Designing a nanobody against a PqqD family protein

The site on this PqqD family protein from Emticicia was made mostly of strands, where leucines and aromatic rings lay among polar side chains and backbone groups. A binder had to cover the greasy surface while supplying hydrogen-bond partners for any polar groups it cut off from water. All structures and outcomes here were computed, and none was measured.

Target sequence: MYAINENRILLTELGDEGILFDLQTNDYVSLNETLFKIMKGIEQGNNIDAIIEQLCNEFQVSEADCRADVNLALTELEAKTYIVKCVS

Starting nanobody (VHH): QVQLVESGGGSVQAGGSLRLSCAASGYPSGIIVVAWFRQAPGKGDERVAVILIPNSKANYADSVKGRFTISQDNAKNTVYLQMNSLKPEDTALYYCASMDRNTGPGDFQNWGQGTQVTVSS

Modelled complex:
Amino acid sequence: MYAINENRILLTELGDEGILFDLQTNDYVSLNETLFKIMKGIEQGNNIDAIIEQLCNEFQVSEADCRADVNLALTELEAKTYIVKCVS
Amino acid sequence: QVQLVESGGGSVQAGGSLRLSCAASGYPSGIIVVAWFRQAPGKGDERVAVILIPNSKANYADSVKGRFTISQDNAKNTVYLQMNSLKPEDTALYYCASMDRNTGPGDFQNWGQGTQVTVSS
């Protein structure tokens, strides 16, 4: 469904968290553990349902709450063009 | 305070190669992003390459892609810019800049004074 916009950002881990560098603005952005795992899953080619399942298991939260949080994060990331929808 | 010192500039004929070094001192362990910029006479600054220190992920300006390579040696706190297939339009003052992990959002905090590269036809 989504891919990292490699024309807009570079991504790296920093412990359990991450950073991204915005190639357009020269800003870096700190990513908390949850947001970084979402973006790393997208980078690895995982579909959204797989990412949600992993997060629910790891953080022991309900699927409904996890799905709501992931969908909100995806909306914000897409609005910033940090991720893009794949056609398939 | 982080200090960045460039070296390796000079004059070379078109088609030649140079390797620039950006050596960091003064608390360099906090550096997470290093970039090379260049400024040609009468032109604005151009970011030619950037590297994320934690995983060496890099990006290049279209004008240098395929010819320049950014790399790092963490043991020496040094970032390199290998410049191959140099052209007269690559003539510029080249300088490095860095971002530290503990600063807020925004710009590169540390800047070197630069090293001149001159490419003759």
């Amino acid at each position: 469904m989504y891919a990292i916009n490699e024309n807009r950002i570079l991504l790296t881990e920093l412990g359990d968290e991450g950073i991204l560098f915005d190639l357009q603005t020269n800003d870096y952005v700190s990513l908390n553990e949850t947001l970084f795992k979402i973006m790393k899953g997208i980078e690895q080619g995982n579909n959204i349902d797989a990412i949600i399942e992993q997060l629910c298991n790891e953080f022991q939260v309900s699927e409904a709450d996890c799905r709501a949080d992931v969908n909100l994060a995806l909306t914000e990331l897409e609005a910033k063009t940090y991720i893009v929808k794949c056609v398939s | 305070q982080v200090q960045l010192v460039e070296s390796g500039g000079g004059s070379v004929q078109a088609g030649g190669s140079l390797r620039l070094s950006c050596a960091a001192s003064g608390y360099p362990s906090g550096i997470i992003v290093v970039a090379w910029f260049r400024q040609a006479p009468g032109k604005g600054d151009e970011r030619v390459a950037v590297i994320l220190i934690p995983n060496s992920k890099a990006n290049y300006a279209d004008s240098v892609k395929g010819r320049f390579t950014i790399s790092q040696d963490n043991a020496k706190n040094t970032v390199y810019l290998q410049m191959n297939s140099l052209k007269p339009e690559d003539t510029a003052l080249y300088y490095c800049a860095s971002m530290d992990r503990n600063t807020g959002p925004g710009d590169f905090q540390n800047w070197g004074q630069g090293t001149q590269v001159t490419v003759s036809s």

Numbering runs sequentially along each chain, without an antibody scheme. Each trial made replacements in the binder and was compared with the parent, meaning the best design up to that point.

1. P to L at position 54, in CDR2, was a predicted downgrade to binding. The proline had rested against target T12, and the leucine kept that contact while also reaching target L14. The contacts did not explain the loss, and the starting design remained the parent.

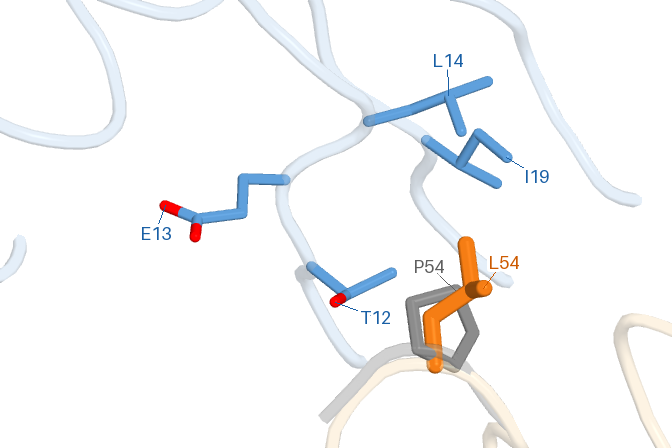
P to L at position 54 near target T12 and L14, with the old side chain gray, the new one orange and target residues blue. Here and below, any dashes link polar atoms that lie close in one sampled model; the discussion ignores those that don't recur across predictions.

2. With M to I at position 99, G to T at position 106 and D to S at position 107, all in CDR3, the binder was predicted to outbind the parent. I99 covered target F21 and Y28, as the methionine had. Where G106 had only grazed the target, T106 made a backbone-to-backbone hydrogen bond with target Y28. S107 bonded to the backbone of target N26, whereas D107 had lacked a steady partner. Binder N102 also gained a backbone bond to target Y28, while binder L52 left target F21. The new bonds probably anchored the loop, though no single replacement could be credited. All three were carried forward.

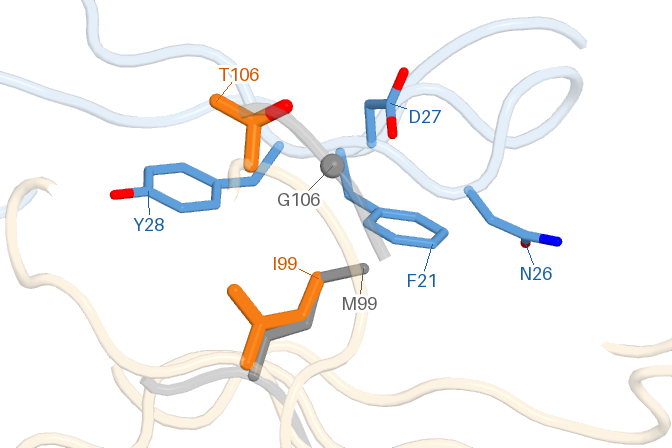
M to I at position 99 and G to T at position 106, with target F21, N26, D27 and Y28.

3. Introduced into CDR3, S to P at position 107 lowered the predicted affinity. The serine's hydrogen bond to the backbone of target N26 disappeared, and the proline only brushed target N26 and D27. Proline cannot donate a hydrogen bond, which likely outweighed gains elsewhere, such as binder V33 meeting target Y28.

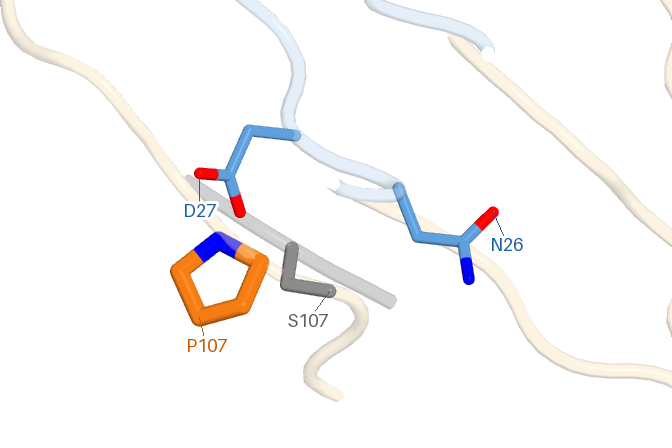
S to P at position 107, beside target N26 and D27.

4. L to V at position 52, in CDR2, amounted to a step down in modelled binding. The leucine had spanned target L10, L11 and T12, but the valine missed L11, and binder K57 came away from target L10. Valine is one carbon shorter, so reach seemed to matter along this strand.

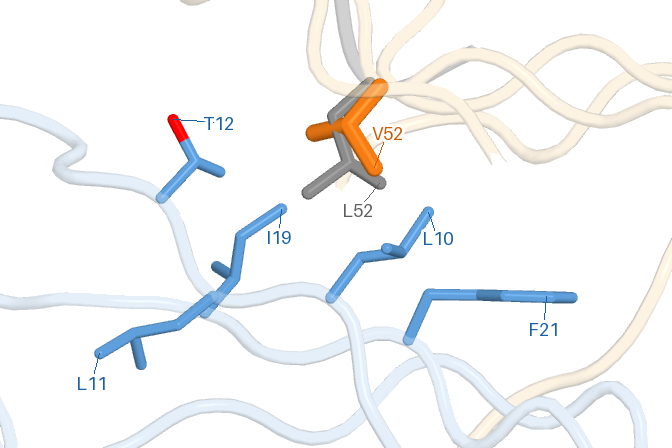
L to V at position 52, with target L10, L11 and T12.

5. With L to S at position 52, R to F at position 101 and T to I at position 106, the binder was expected to fall far short of the parent. The old residues had engaged target L10 through T12, L14 and Y28, respectively. The variant could not be placed reliably on the target, so its contacts were unknown and the loss could not be divided among the CDR2 and CDR3 replacements.

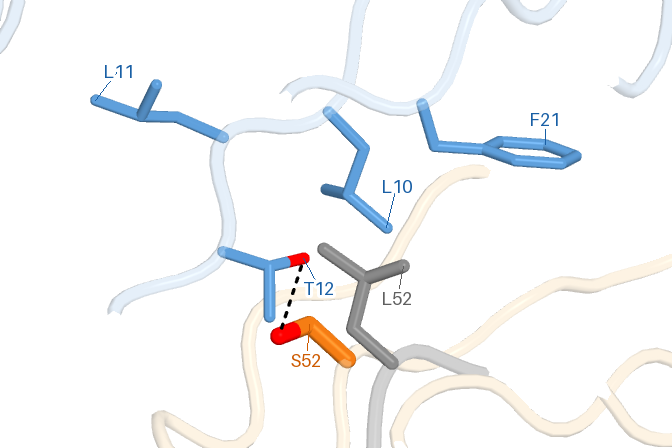
L to S at position 52, with target L10, L11, T12 and F21.

6. P to L at position 54, now made in the parent from trial 2, was a predicted upgrade to binding. The leucine again added target L14 to the contact with T12. This time binder K57 traded its contact with target L10 for a hydrogen bond to the backbone of target L11, and binder T106 and S107 both bonded to target D27. The contrast with trial 1 suggested that the value of this leucine depended on the CDR3 sequence. This design became the parent.

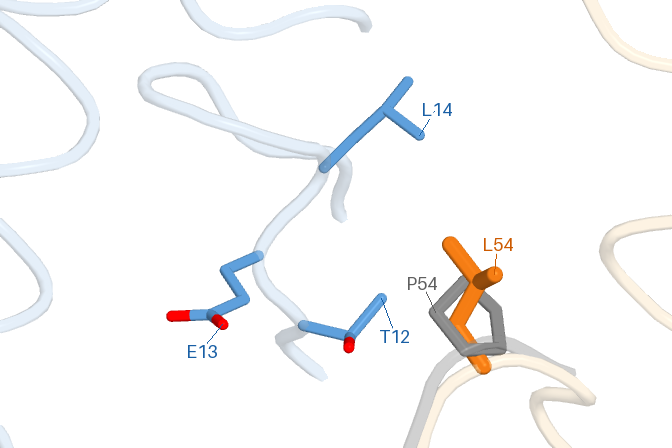
P to L at position 54, with target T12, E13 and L14.

7. Introduced into CDR2, N to D at position 55 left the computed affinity about the same. The aspartate kept the hydrogen bond to target T12, but lost the close packing there and the bond to the backbone of target L11. Binder L52 shifted from target L11 to F21. The amide's extra contacts appeared dispensable, though the parent kept N55.

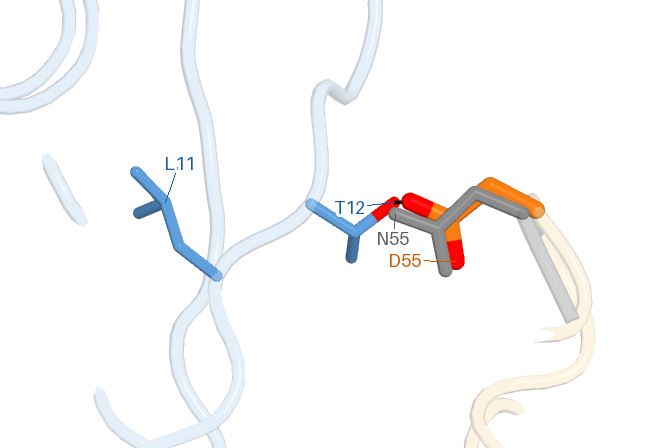
N to D at position 55, beside target L11 and T12.

8. F to W at position 108, in CDR3, was a severe downgrade to predicted binding. Both rings lay against target F21 and N26, but neighboring binder S107 lost its backbone hydrogen bond to target D27. The larger indole may have displaced the loop, although so small a change in contacts did not fully explain so large a loss.

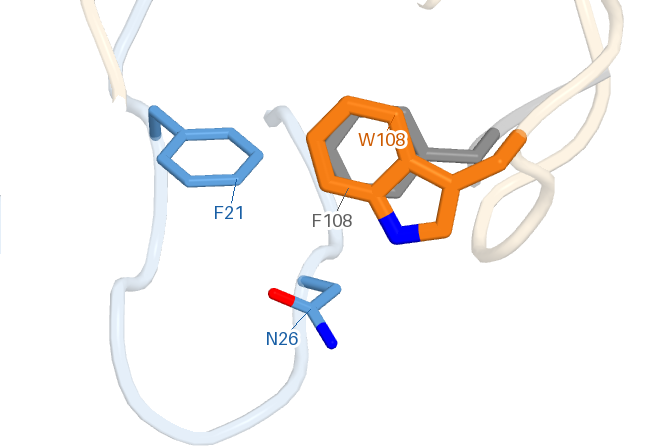
F to W at position 108, with target F21 and N26.

9. With I to P at position 32, L to F at position 52 and N to R at position 55, the binder was predicted to underperform the parent by a wide margin. I32, in CDR1, had covered target I19 and Y28, while the two CDR2 residues had held the target strand from L10 to T12. No trustworthy bound arrangement emerged, leaving the separate effects of the proline, the ring and the charge unresolved.

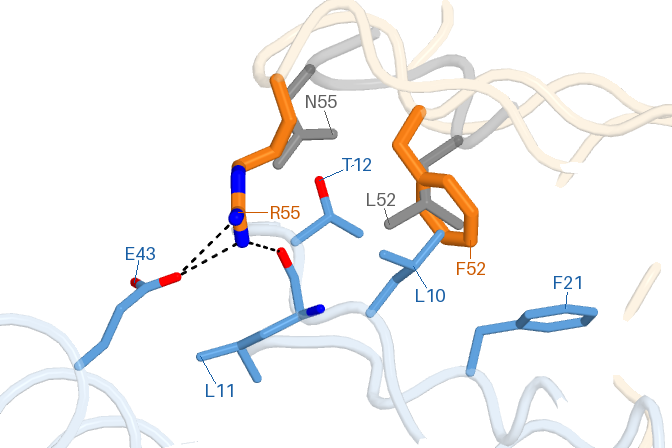
L to F at position 52 and N to R at position 55, with target L10, L11, T12, F21 and E43.

10. Introduced into CDR1, I to F at position 32 compromised the modelled affinity. The ring touched target I19 and Y28 just as the isoleucine had, while binder L52 moved from target L11 to F21. The extra bulk found no new partner and may have altered how the binder sat.

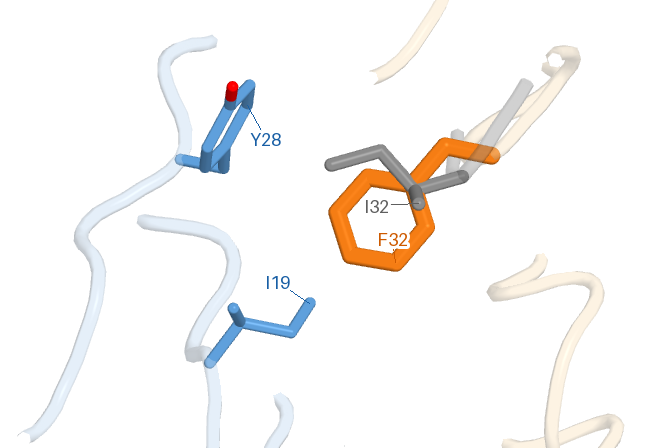
I to F at position 32, beside target I19 and Y28.

11. F to N at position 108 was a large setback for predicted binding. The asparagine made no lasting contact where the ring had met target F21 and N26. Binder N102 and T106 also lost their backbone bonds to target Y28, and T106 no longer leaned on that residue. The phenylalanine therefore seemed to support the surrounding loop as well as covering the target.

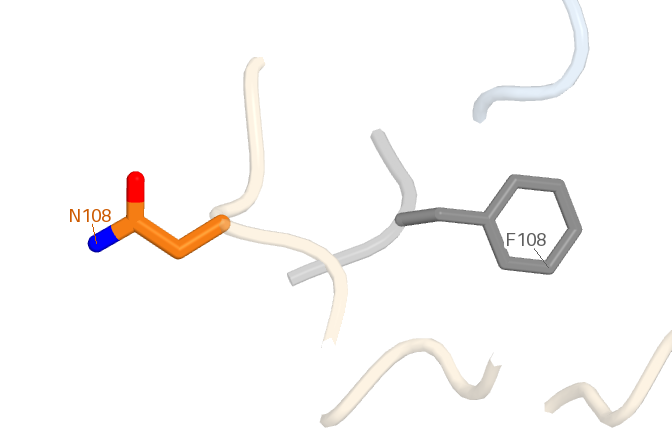
F to N at position 108, with the old binder laid onto the new pose and no target residue near enough to draw.

12. With T to S at position 106 in place, the binder was computed to trail the parent badly. The serine preserved the backbone pairing with target Y28, but lost the packing against it and the hydrogen bond to target D27. Binder S107 switched its bond from target D27 to N26. Threonine differs only by a methyl group, which probably supplied packing and helped orient the hydroxyl.

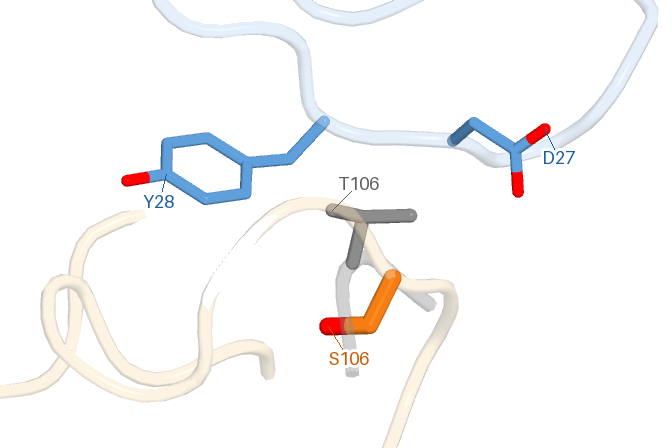
T to S at position 106, with target D27 and Y28.

13. Introduced together, L to P at position 54, N to D at position 55 and T to S at position 103 reduced the predicted affinity. The proline touched target T12 and I19 instead of T12 and L14, and the aspartate lost the bond to the backbone of target L11. Position 103, in CDR3, had no steady partner in either form, but binder N102 and T106 lost bonds to target Y28 and D27, respectively. Trials 6 and 7 pointed to removal of the leucine as the likeliest cause.

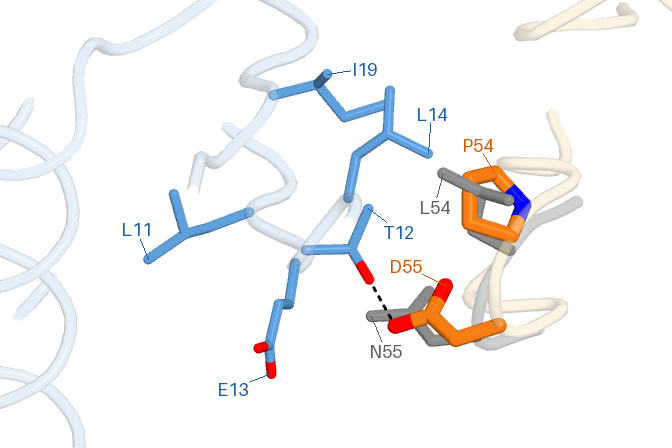
L to P at position 54 and N to D at position 55, with target L11, T12, L14 and I19.

14. R to L at position 101, in CDR3, counted as an upgrade to modelled binding. The arginine had lain against target L14, whereas the leucine bridged target L14 and Y28. Binder S107 also regained its hydrogen bond to the backbone of target N26. A compact nonpolar side chain plausibly suited the space between a leucine and an aromatic ring better than a long charged one. The replacement was carried forward.

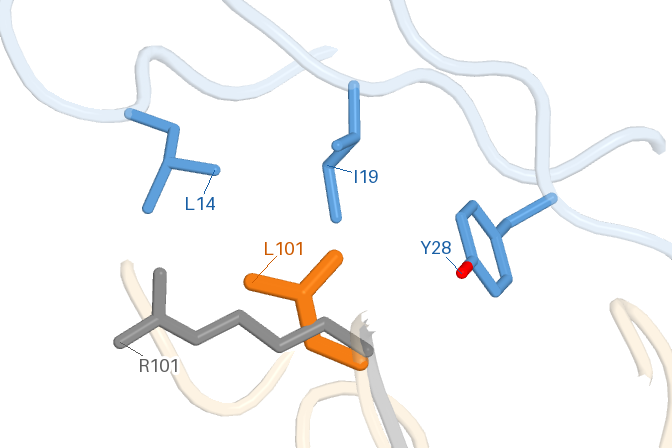
R to L at position 101, with target L14, I19 and Y28.

15. With N to W at position 59, in CDR2, the binder was predicted to roughly match the parent. Both side chains rested on target L10 and L23. Binder V50 and K57 gained contact with target L10, but K57 gave up its bond to the backbone of target L11 and a salt bridge with target E43. Added packing may have offset the polar losses, and the parent kept N59.

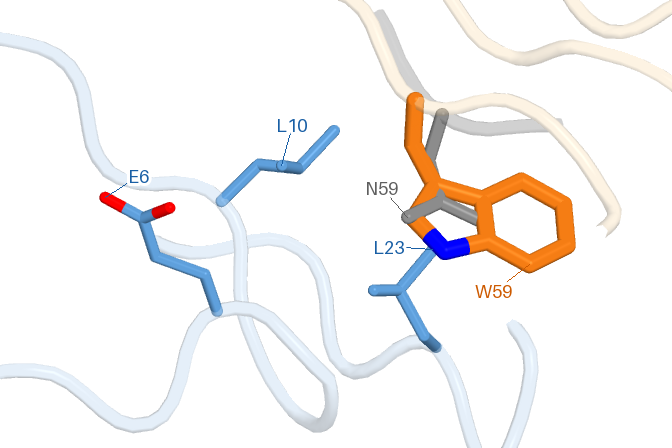
N to W at position 59, with target E6, L10 and L23.

16. Introduced into CDR3, L to P at position 101 weakened the expected affinity. The proline retained target Y28 but let go of target L14, which binder L54 touched instead. Binder N102 and S107 lost hydrogen bonds to target Y28 and N26, respectively. Shorter reach and a constrained backbone were both plausible causes.

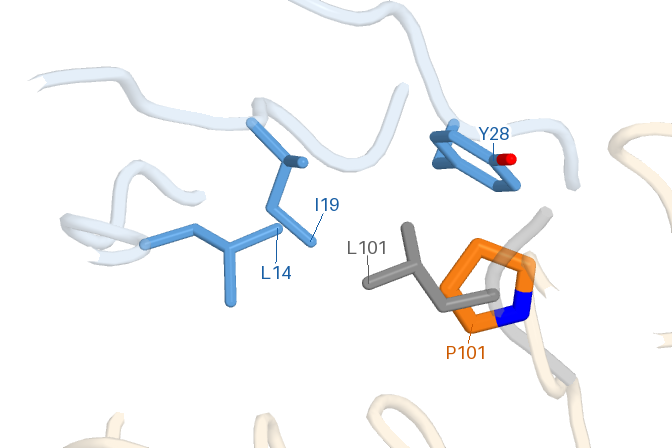
L to P at position 101, with target L14, I19 and Y28.

17. F to D at position 108 was a steep downgrade to computed binding. The contacts with target F21 and N26 vanished, and the aspartate found no stable substitute. Binder N102 and T106 lost bonds to target Y28 and D27, respectively. As in trial 11, a small polar group apparently could not do the work of the ring.

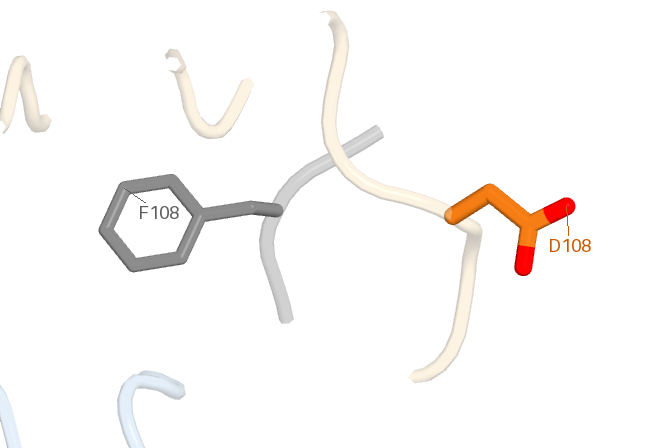
F to D at position 108, with the old binder laid onto the new pose and no target residue near enough to draw.

18. With I to P at position 32 alone, the binder was predicted to underperform the parent. The isoleucine had covered target I19 and Y28, while the proline only skimmed I19. Binder S107 also lost its bond to target N26. Proline's ring folds back onto the backbone and probably could not extend across this patch.

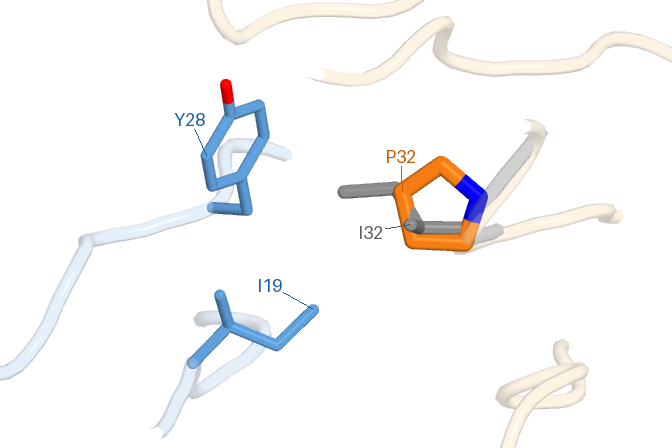
I to P at position 32, with target I19 and Y28.

19. Introduced together, I to L at position 32, I to L at position 99 and F to W at position 108 sharply lowered the predicted affinity. Binder L32 and W108 kept their predecessors' partners, but L99 held only target F21 and lost Y28. Binder V50 and L52 came away from target F21 and L11, respectively. The tryptophan alone had been very costly in trial 8, so the effect of either leucine remained uncertain.

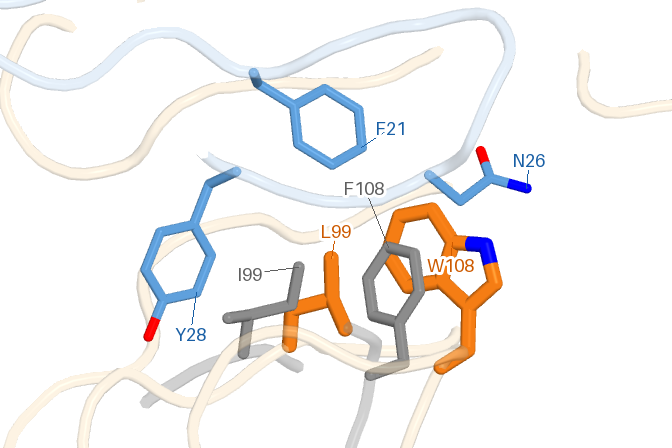
I to L at position 99 and F to W at position 108, with target F21, N26 and Y28.

The best design came from trial 14 and differed from the start by L54, I99, L101, T106 and S107. Its interface was modelled with confidence, and it was predicted to bind far better than the starting nanobody.

Final sequence: QVQLVESGGGSVQAGGSLRLSCAASGYPSGIIVVAWFRQAPGKGDERVAVILILNSKANYADSVKGRFTISQDNAKNTVYLQMNSLKPEDTALYYCASIDLNTGPTSFQNWGQGTQVTVSS

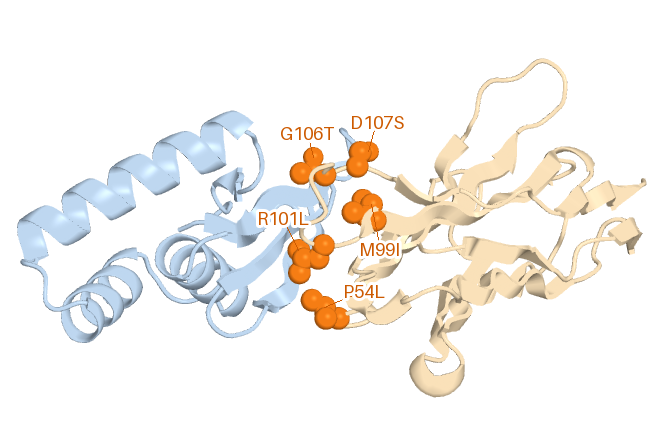
The whole final complex, with the target pale blue, the binder pale orange and side chains that differ from the start as orange spheres.

The predictions favored closely fitted nonpolar cover around target F21 and Y28, supplied by binder I32, V33, V50, I99, L101 and F108. Phenylalanine was strongly preferred at position 108, where a larger ring, an amide and an acid all fared far worse. Isoleucine suited position 32 better than phenylalanine or proline, and leucine suited position 101 better than arginine or proline. Beside this patch, the predictions favored small hydroxyl-bearing residues that bonded along target N26 to Y28: serine at position 107 and threonine at position 106, where serine was a very poor substitute. Binder framework R47, never varied, added bonds to target L23 and N26.

Along target L10 to L14, the predictions favored leucine at binder position 52, and at position 54 once CDR3 had been changed. Positions 55 and 59 were more permissive, accepting aspartate and tryptophan, respectively. The changes to avoid were proline at positions 32, 101 and 107, a smaller side chain at positions 52, 106 and 108, and added bulk at positions 32 and 108.